The target is the LUD domain-containing protein from Apibacter adventoris.

Target sequence: MSTKEYILNAIRKNKPDGSKFAYPKIPLFPKSNKDILQEFKDNLTLNAGTWHIVKSIKDGENLIRELYPQAKIICSSAVEFKGNKDITQITEPHQLADVDLGIIRAQFGVSENGMVWITEKDMDITSLGFLSQHLIILLDPQELVKDMYEAYARIDLLNNNYGCFMLGPSATADIGAVMVRGAQGARSLSVFFM

Starting binder sequence: SKIASYQFKFGPIPANEESVQKALAFISDLLRALEGGKADGVMRRLRRLYEEAKKEDPNPDLFAFDLDIKIDEDGNVSVDVDVSPVRKPN

Backbone model:
């Protein structure tokens, strides 16, 4: 199914009042890379994520110390940063429940919803993303797709790799101003563009 | 508790029983690590939704498993799940 056919089918399925075109999310012309990056940043931020432009590994190390001064257990699956907990020693997901800061390189981001795609050749990387108190996602700013249709087209499923789109954490109005609690704070996600 | 709400979308998963059962086992392990007391109920719901999704589209390319995890200020965990059949774009 082409991206156009999928969009047209979605319009037909979700035409709720028959009197008007219901989907402003169907673009009439391609977006530039600048527009795609800005949309990703906007949607990440709407879901309480943060982002930083990181120009070198050393800048990243300094930023990590600034942002997470109380992180004691740091586990990284990314080659750019070393933690103090070795992910290759993990045999079961619960062994990652004590991770204060997880660091994972995402393969690409999805601008329409602010999600990032984490593929893994074993279960430890997804477990790290699921269980870490704070999560840093490393993302190449040129590795963005505009929507989920393009995201699915990009995923190589012939290898039967597991993967996960991640978004969050987000605070809701029902939780109020006290959501940030404890020595480590609320769960968080930050994207390092590098 | 230092936990807030977040979303995970597992997959897309190839629409064959081996791949789906591997994914369900993995999700079960993750949920037990997060909140063991809820894992069985969530997995029962997820498996039921998978059977319903197979009826919705009997020949999909993929399945997507959505988990919306919410943790309130008292530390109570709730997990909403959904399963969707997916046709891969050309």
């Amino acid at each position: 199914m082409s991206t156009k056919e999928y969009i047209l089918n979605a319009i037909r399925k979700n035409k709720p009042d028959g009197s008007k075109f219901a989907y402003p999310k169907i673009p009439l012309f391609p977006k530039s890379n600048k527009d795609i990056l800005q949309e990703f940043k906007d949607n990440l931020t709407l879901n309480a994520g943060t982002w930083h432009i990181v120009k070198s590994i050393k800048d990243g190390e300094n930023l990590i110390r600034e942002l997470y001064p109380q992180a004691k257990i740091i586990c990284s699956s990314a080659v750019e940063f070393k933690g103090n907990k070795d992910i290759t020693q993990i045999t079961e997901p619960h062994q990652l429940a004590d991770v204060d800061l997880g660091i994972i390189r995402a393969q690409f981001g999805v601008s329409e919803n602010g999600m990032v795609w984490i593929t893994e050749k074993d279960m430890d990387i997804t477990s790290l993303g699921f269980l870490s108190q704070h999560l840093i996602i490393l993302l190449d700013p040129q590795e963005l797709v505009k929507d989920m249709y393009e995201a699915y087209a990009r995923i190589d499923l012939l290898n039967n790799n597991y993967g996960c789109f991640m978004l969050g954490p987000s605070a809701t109005a029902d939780i109020g101003a006290v959501m940030v609690r404890g020595a480590q704070g609320a769960r968080s996600l930050s994207v390092f563009f590098m | 508790s230092k936990i807030a709400s977040y979303q995970f979308k597992f997959g897309p998963i190839p629409a064959n029983e081996e791949s789906v059962q591997k994914a369900l086992a993995f999700i079960s392990d993750l949920l037990r690590a997060l909140e063991g007391g809820k894992a069985d109920g969530v997995m029962r719901r997820l498996r039921r939704l998978y059977e319903e999704a197979k009826k919705e589209d009997p020949n999909p390319d993929l399945f997507a498993f959505d988990l919306d995890i919410k943790i309130d200020e008292d530390g109570n965990v709730s997990v909403d799940v959904d399963v969707s059949p997916v046709r891969k774009p050309n």

All structures and binding effects here are model predictions, and experiments might show something different.

The first mutant, P12->I, is predicted to improve binding and becomes the baseline. In the binder's first strand, proline rests against target W117, Y152 and I155. Isoleucine meets target W117, Y152 and F165 in a shifted pose and adds a backbone hydrogen bond to target G163. It probably helps by suiting this aromatic patch while supplying the backbone NH that proline lacks.

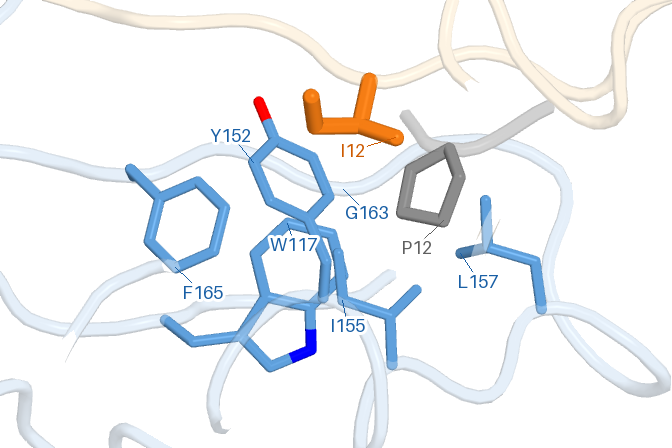
P12->I beside target W117, Y152, G163 and F165, with the old side chain gray, the new one orange and target residues blue. Only one of the repeated predictions is pictured each time, with dashes for its possible hydrogen bonds; the text counts only contacts that most of the models share.

F10->I/P14->K brings a predicted gain, and both edits carry forward. At binder position 10, isoleucine trades phenylalanine's packing against target I11, M148 and F165 for M115, keeping the backbone bond to F165. Further along the strand, lysine retains proline's contact with target L157 and adds hydrogen bonds to the target backbone at L157, L158, N160 and N161. Those bonds are a plausible source of the gain, but neither edit is tested alone.

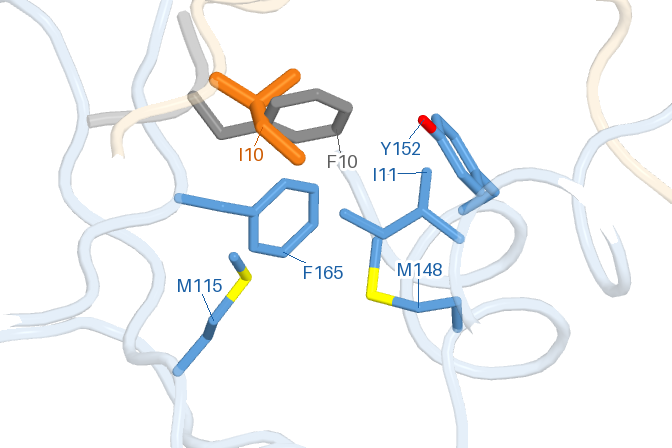
F10->I with target I11, M115, M148 and F165.

With G11->Y/A23->W, predicted binding is essentially unchanged, so the baseline stays. Tyrosine reaches target T126 and C164, where glycine offered little, and tryptophan in the binder's helix adds target M123 to its Y162 contact. However, the pose moves and binder S19 loses its hydrogen bond to target N161, so losses may offset the extra packing.

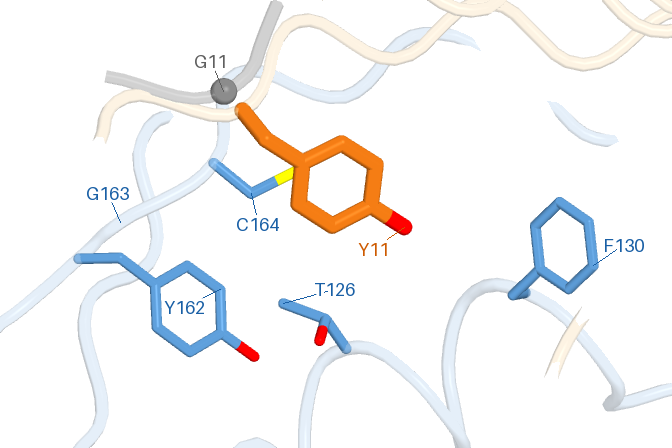
G11->Y with target T126, G163 and C164.

V86->S makes no appreciable difference to the prediction and is not kept. Valine in the binder's third strand leans on target Y152, whereas serine only grazes it, suggesting that this hydrophobic contact contributes little.

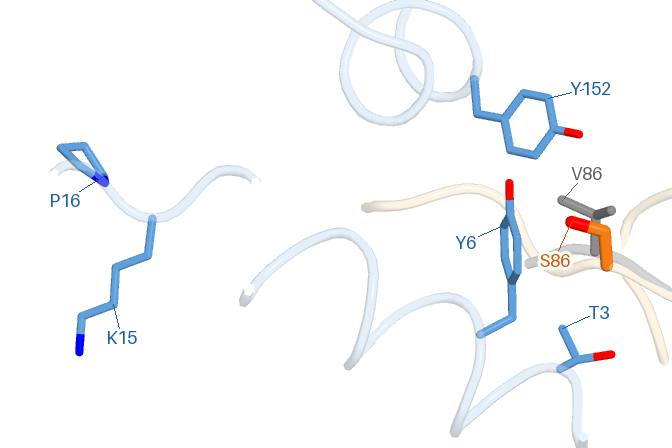
V86->S near target Y152.

I12->Q/A33->Y comes out behind in the prediction. Glutamine keeps the backbone bond to target G163 and hydrogen-bonds to Y152, but gives up the target I155 and F165 contacts that isoleucine has in this baseline. In the helix, tyrosine swaps target H94 for A97 while retaining L131. A polar amide may suit the hydrophobic patch poorly, though the bulky tyrosine could also be responsible.

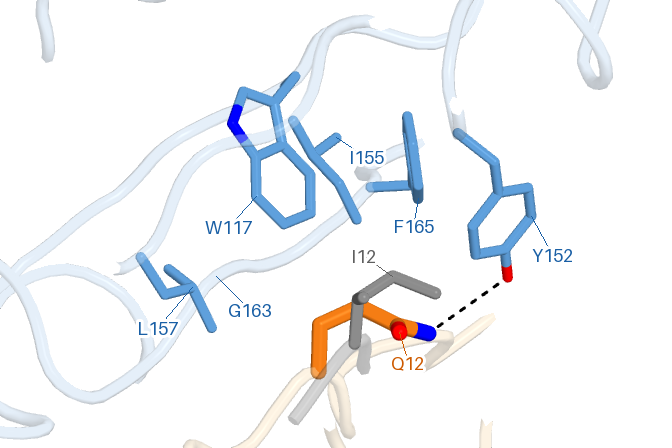
I12->Q among target W117, Y152, I155 and F165.

A4->Y leaves predicted binding about level with the baseline and is dropped. Early in the first strand, alanine only brushes target S170, and tyrosine only brushes target A171 and A186. The larger ring finds no substantial packing.

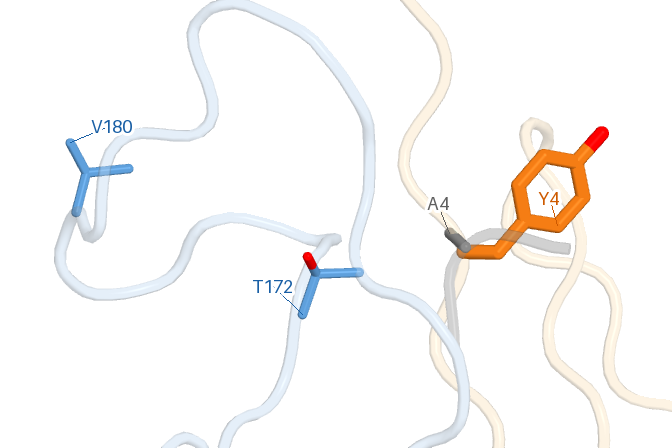
A4->Y with target T172 and V180.

D66->N is predicted to impair binding. Aspartate in the binder's second strand hardly reaches target L8, and asparagine has no lasting contact, so local packing does not explain the result. Removing the charge may act indirectly: the pose shifts, and binder K14 and S19 lose hydrogen bonds at target N160 and N161.

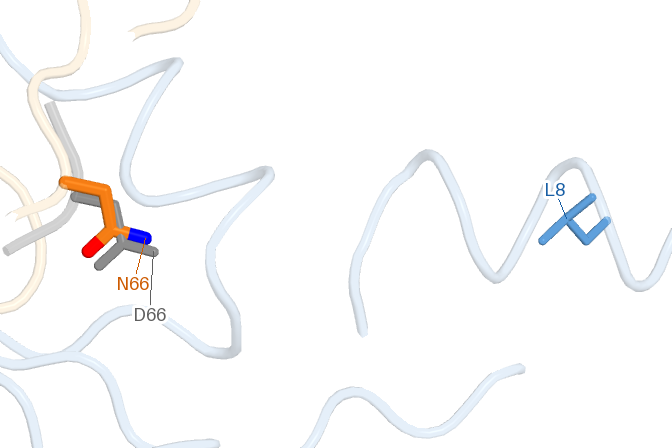
D66->N near target L8.

F8->Y/I12->P gives a predicted loss. Binder position 8 moves from target M115 and L167 to F130 and M166, losing its backbone bond to L167. Proline keeps isoleucine's packing partners, but the bond to target G163 passes to binder G11, and binder I10 loses its bond to target F165. Disturbed strand pairing is a likely cause, consistent with proline's earlier showing.

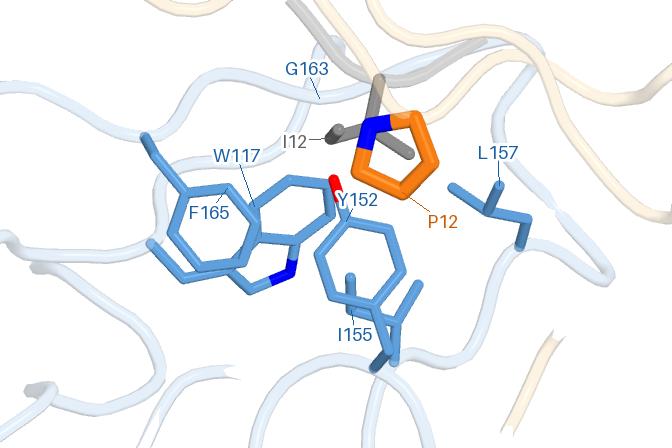
I12->P with target W117, Y152, G163 and F165.

I12->W is predicted to bind far more weakly than the baseline. Tryptophan touches the same target residues, W117, Y152, I155 and F165, and keeps the G163 backbone bond, so these contacts alone do not explain the drop. The ring may be too large to fit comfortably, since the pose shifts and binder P89 leaves target A153.

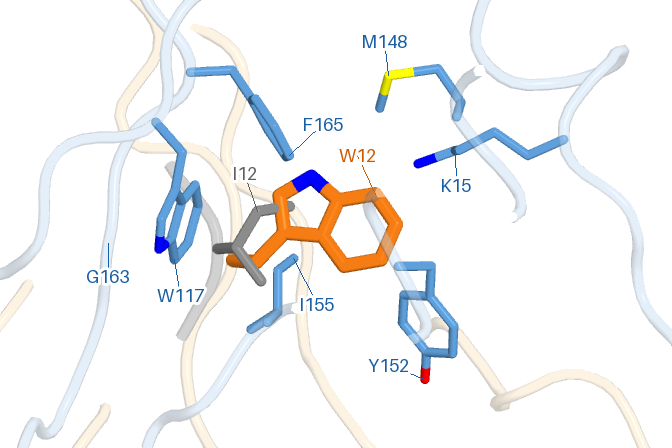
I12->W among target W117, Y152, I155 and F165.

Predicted binding is reduced by D29->V/D68->T. In the helix, valine sits against target P93 just as aspartate does. In the second strand, threonine loses aspartate's salt bridge to target K4 and finds no replacement. That lost charge pair is the more obvious suspect, although the edits are not separated.

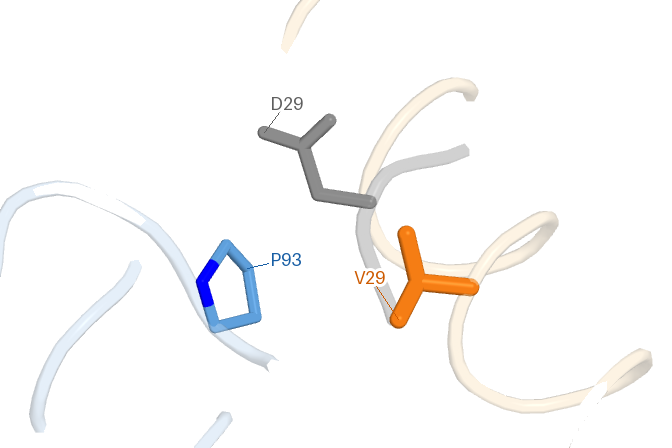
D29->V beside target P93.

F26->V/D66->E comes out ahead in the prediction and becomes the baseline. Phenylalanine in the helix lies against target T126, S127, F130 and Y162, while the smaller valine meets target P93 and M123. As the pose shifts, binder Y6 gains a backbone bond to target S170, binder I10 reaches target F165, and binder L30 reaches target S127, though bonds to target N161 are lost. Less bulk may let the helix and strand settle better. Glutamate preserves the charge at position 66 without steadily touching the target, and its share of the gain is unknown.

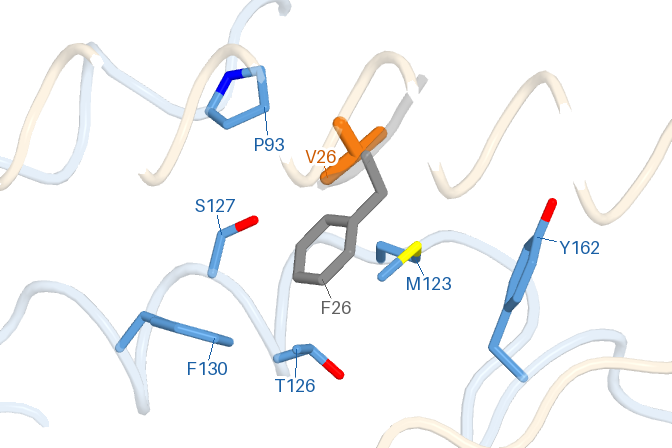
F26->V with target P93, M123, F130 and Y162.

Q7->M/V26->F is predicted to bind more weakly. Methionine in the first strand touches target P169 and L189 but cannot reproduce glutamine's hydrogen bond to the backbone of target F130. Phenylalanine recovers its former partners, while binder L30 loses target S127 and binder L67 and I69 lose target F130. This fits a preference for a small residue at 26, but the missing glutamine may matter too.

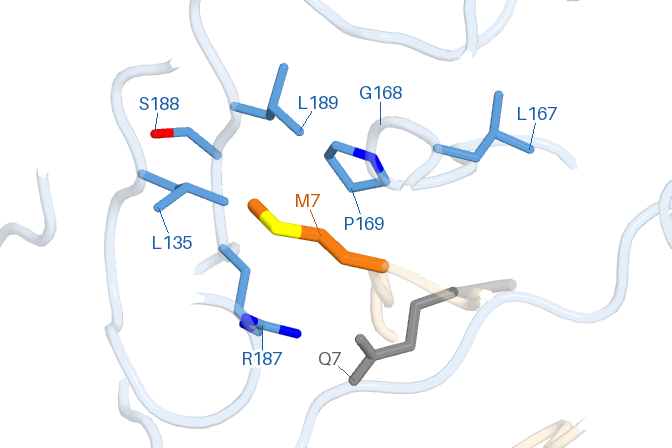
Q7->M with target G168, P169 and L189.

K9->L/A23->L produces a large predicted loss. Lysine in the first strand lies along target F130, C164 and M166, whereas leucine makes only glancing contacts. Lysine's long, flexible chain may reach a surface that branched leucine cannot. At helix position 23, leucine adds bulk against the same target M123 and Y162, so crowding is another possibility.

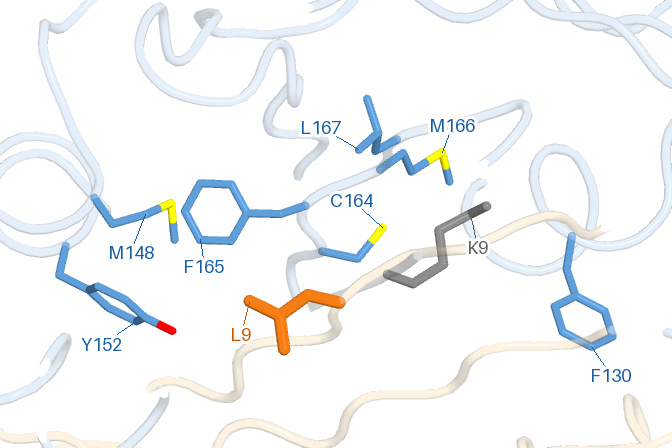
K9->L with target F130, C164 and M166.

I12->T/K22->R falls far behind in the prediction. Threonine holds on to target W117 and the G163 backbone bond but loses Y152 and F165. In the helix, arginine replaces lysine's salt bridge to target D122 with one to E120. Because a salt bridge survives, poorer coverage of the aromatic patch seems the likelier cause, though this pair cannot prove it.

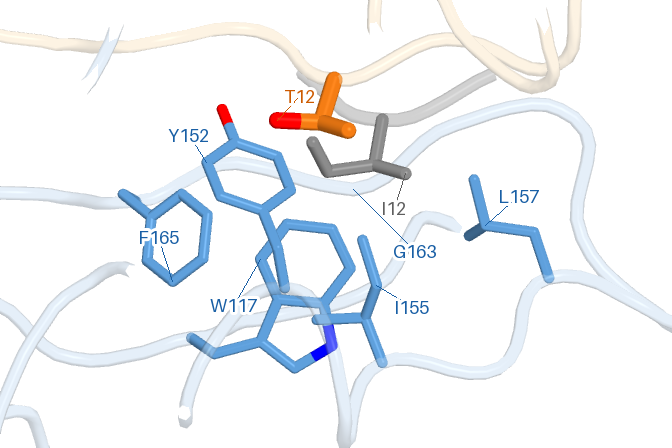
I12->T among target W117, Y152 and F165.

For K14->M/V81->I, predicted binding is about the same, and the baseline stands. Methionine gives up lysine's packing and hydrogen bond at target L157 and lies against target Y162 in a shifted pose, perhaps an even trade. Position 81, in the binder's third strand, has no stable target contact with either residue.

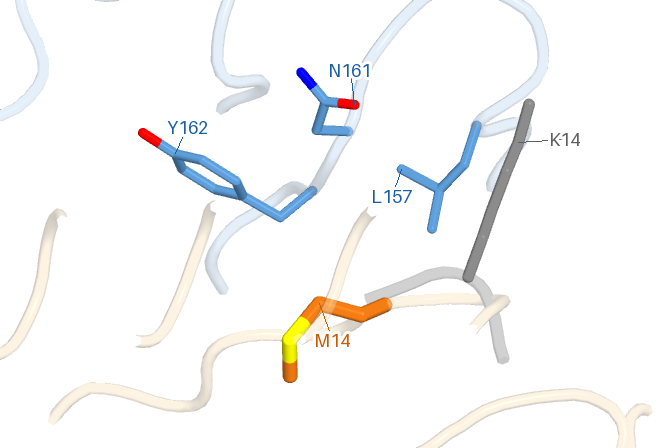
K14->M with target L157, N161 and Y162, the old binder overlaid on the new pose.

Q7->L/K14->F is also roughly neutral in the prediction and is not adopted. Phenylalanine, like methionine, exchanges target L157 for Y162. Leucine loses glutamine's hydrogen bond to target F130 but takes over the backbone bond to target S170 from binder Y6, while the bond to target L167 passes from binder F8 to K9. The strand appears to find an alternative pairing that serves about as well.

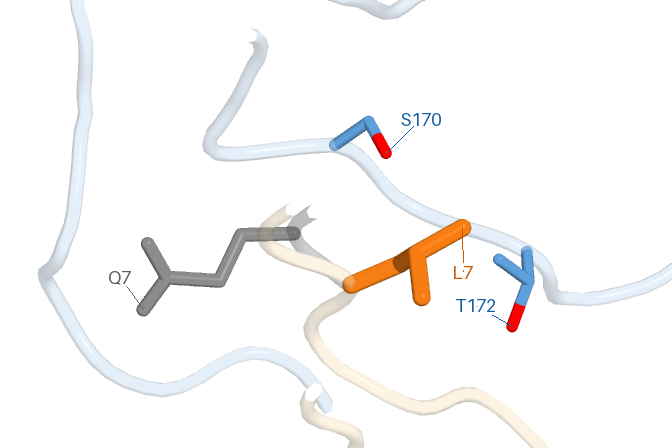
Q7->L with target S170 and T172, the old binder overlaid on the new pose.

The best design overall carries F10->I/P12->I/P14->K/F26->V/D66->E. It comes out far ahead of the start in the prediction, with a confidently modelled interface.

Its sequence is: SKIASYQFKIGIIKANEESVQKALAVISDLLRALEGGKADGVMRRLRRLYEEAKKEDPNPDLFAFELDIKIDEDGNVSVDVDVSPVRKPN

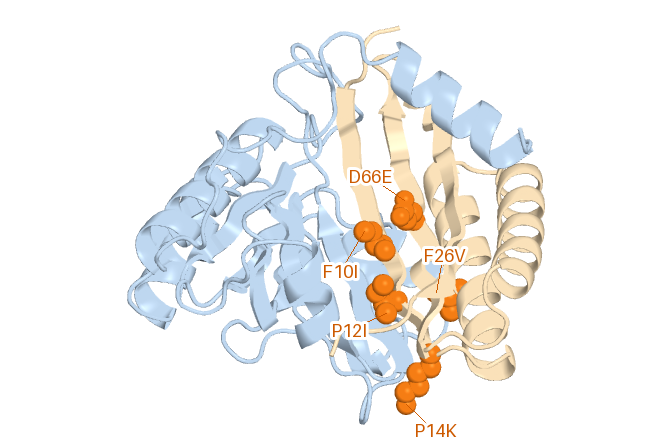
The final complex, with the target pale blue, the binder pale orange and side chains that differ from the start as orange spheres.

Against this target, the predictions favor a binder strand whose positions 6, 8, 10 and 12 pair with the target backbone at S170, L167, F165 and G163. The clearest preference is for a medium-sized hydrophobic residue at binder position 12, where isoleucine covers target W117, Y152 and F165. Binder F8 and I10 add hydrophobic packing, and the long chain of K9 lies across target F130, C164 and M166. Binder position 14 appears to accept lysine, methionine or phenylalanine.

On the binder's helix, the favored design has small side chains at 23 and 26, though that evidence comes from paired edits, and leucines at 30 and 34 against target L131. Acidic residues at binder positions 66 and 68 seem worth keeping, while the edits at 4 and 86 matter little. Above all, the predictions argue against proline or tryptophan at position 12 and, less certainly, against a polar side chain there.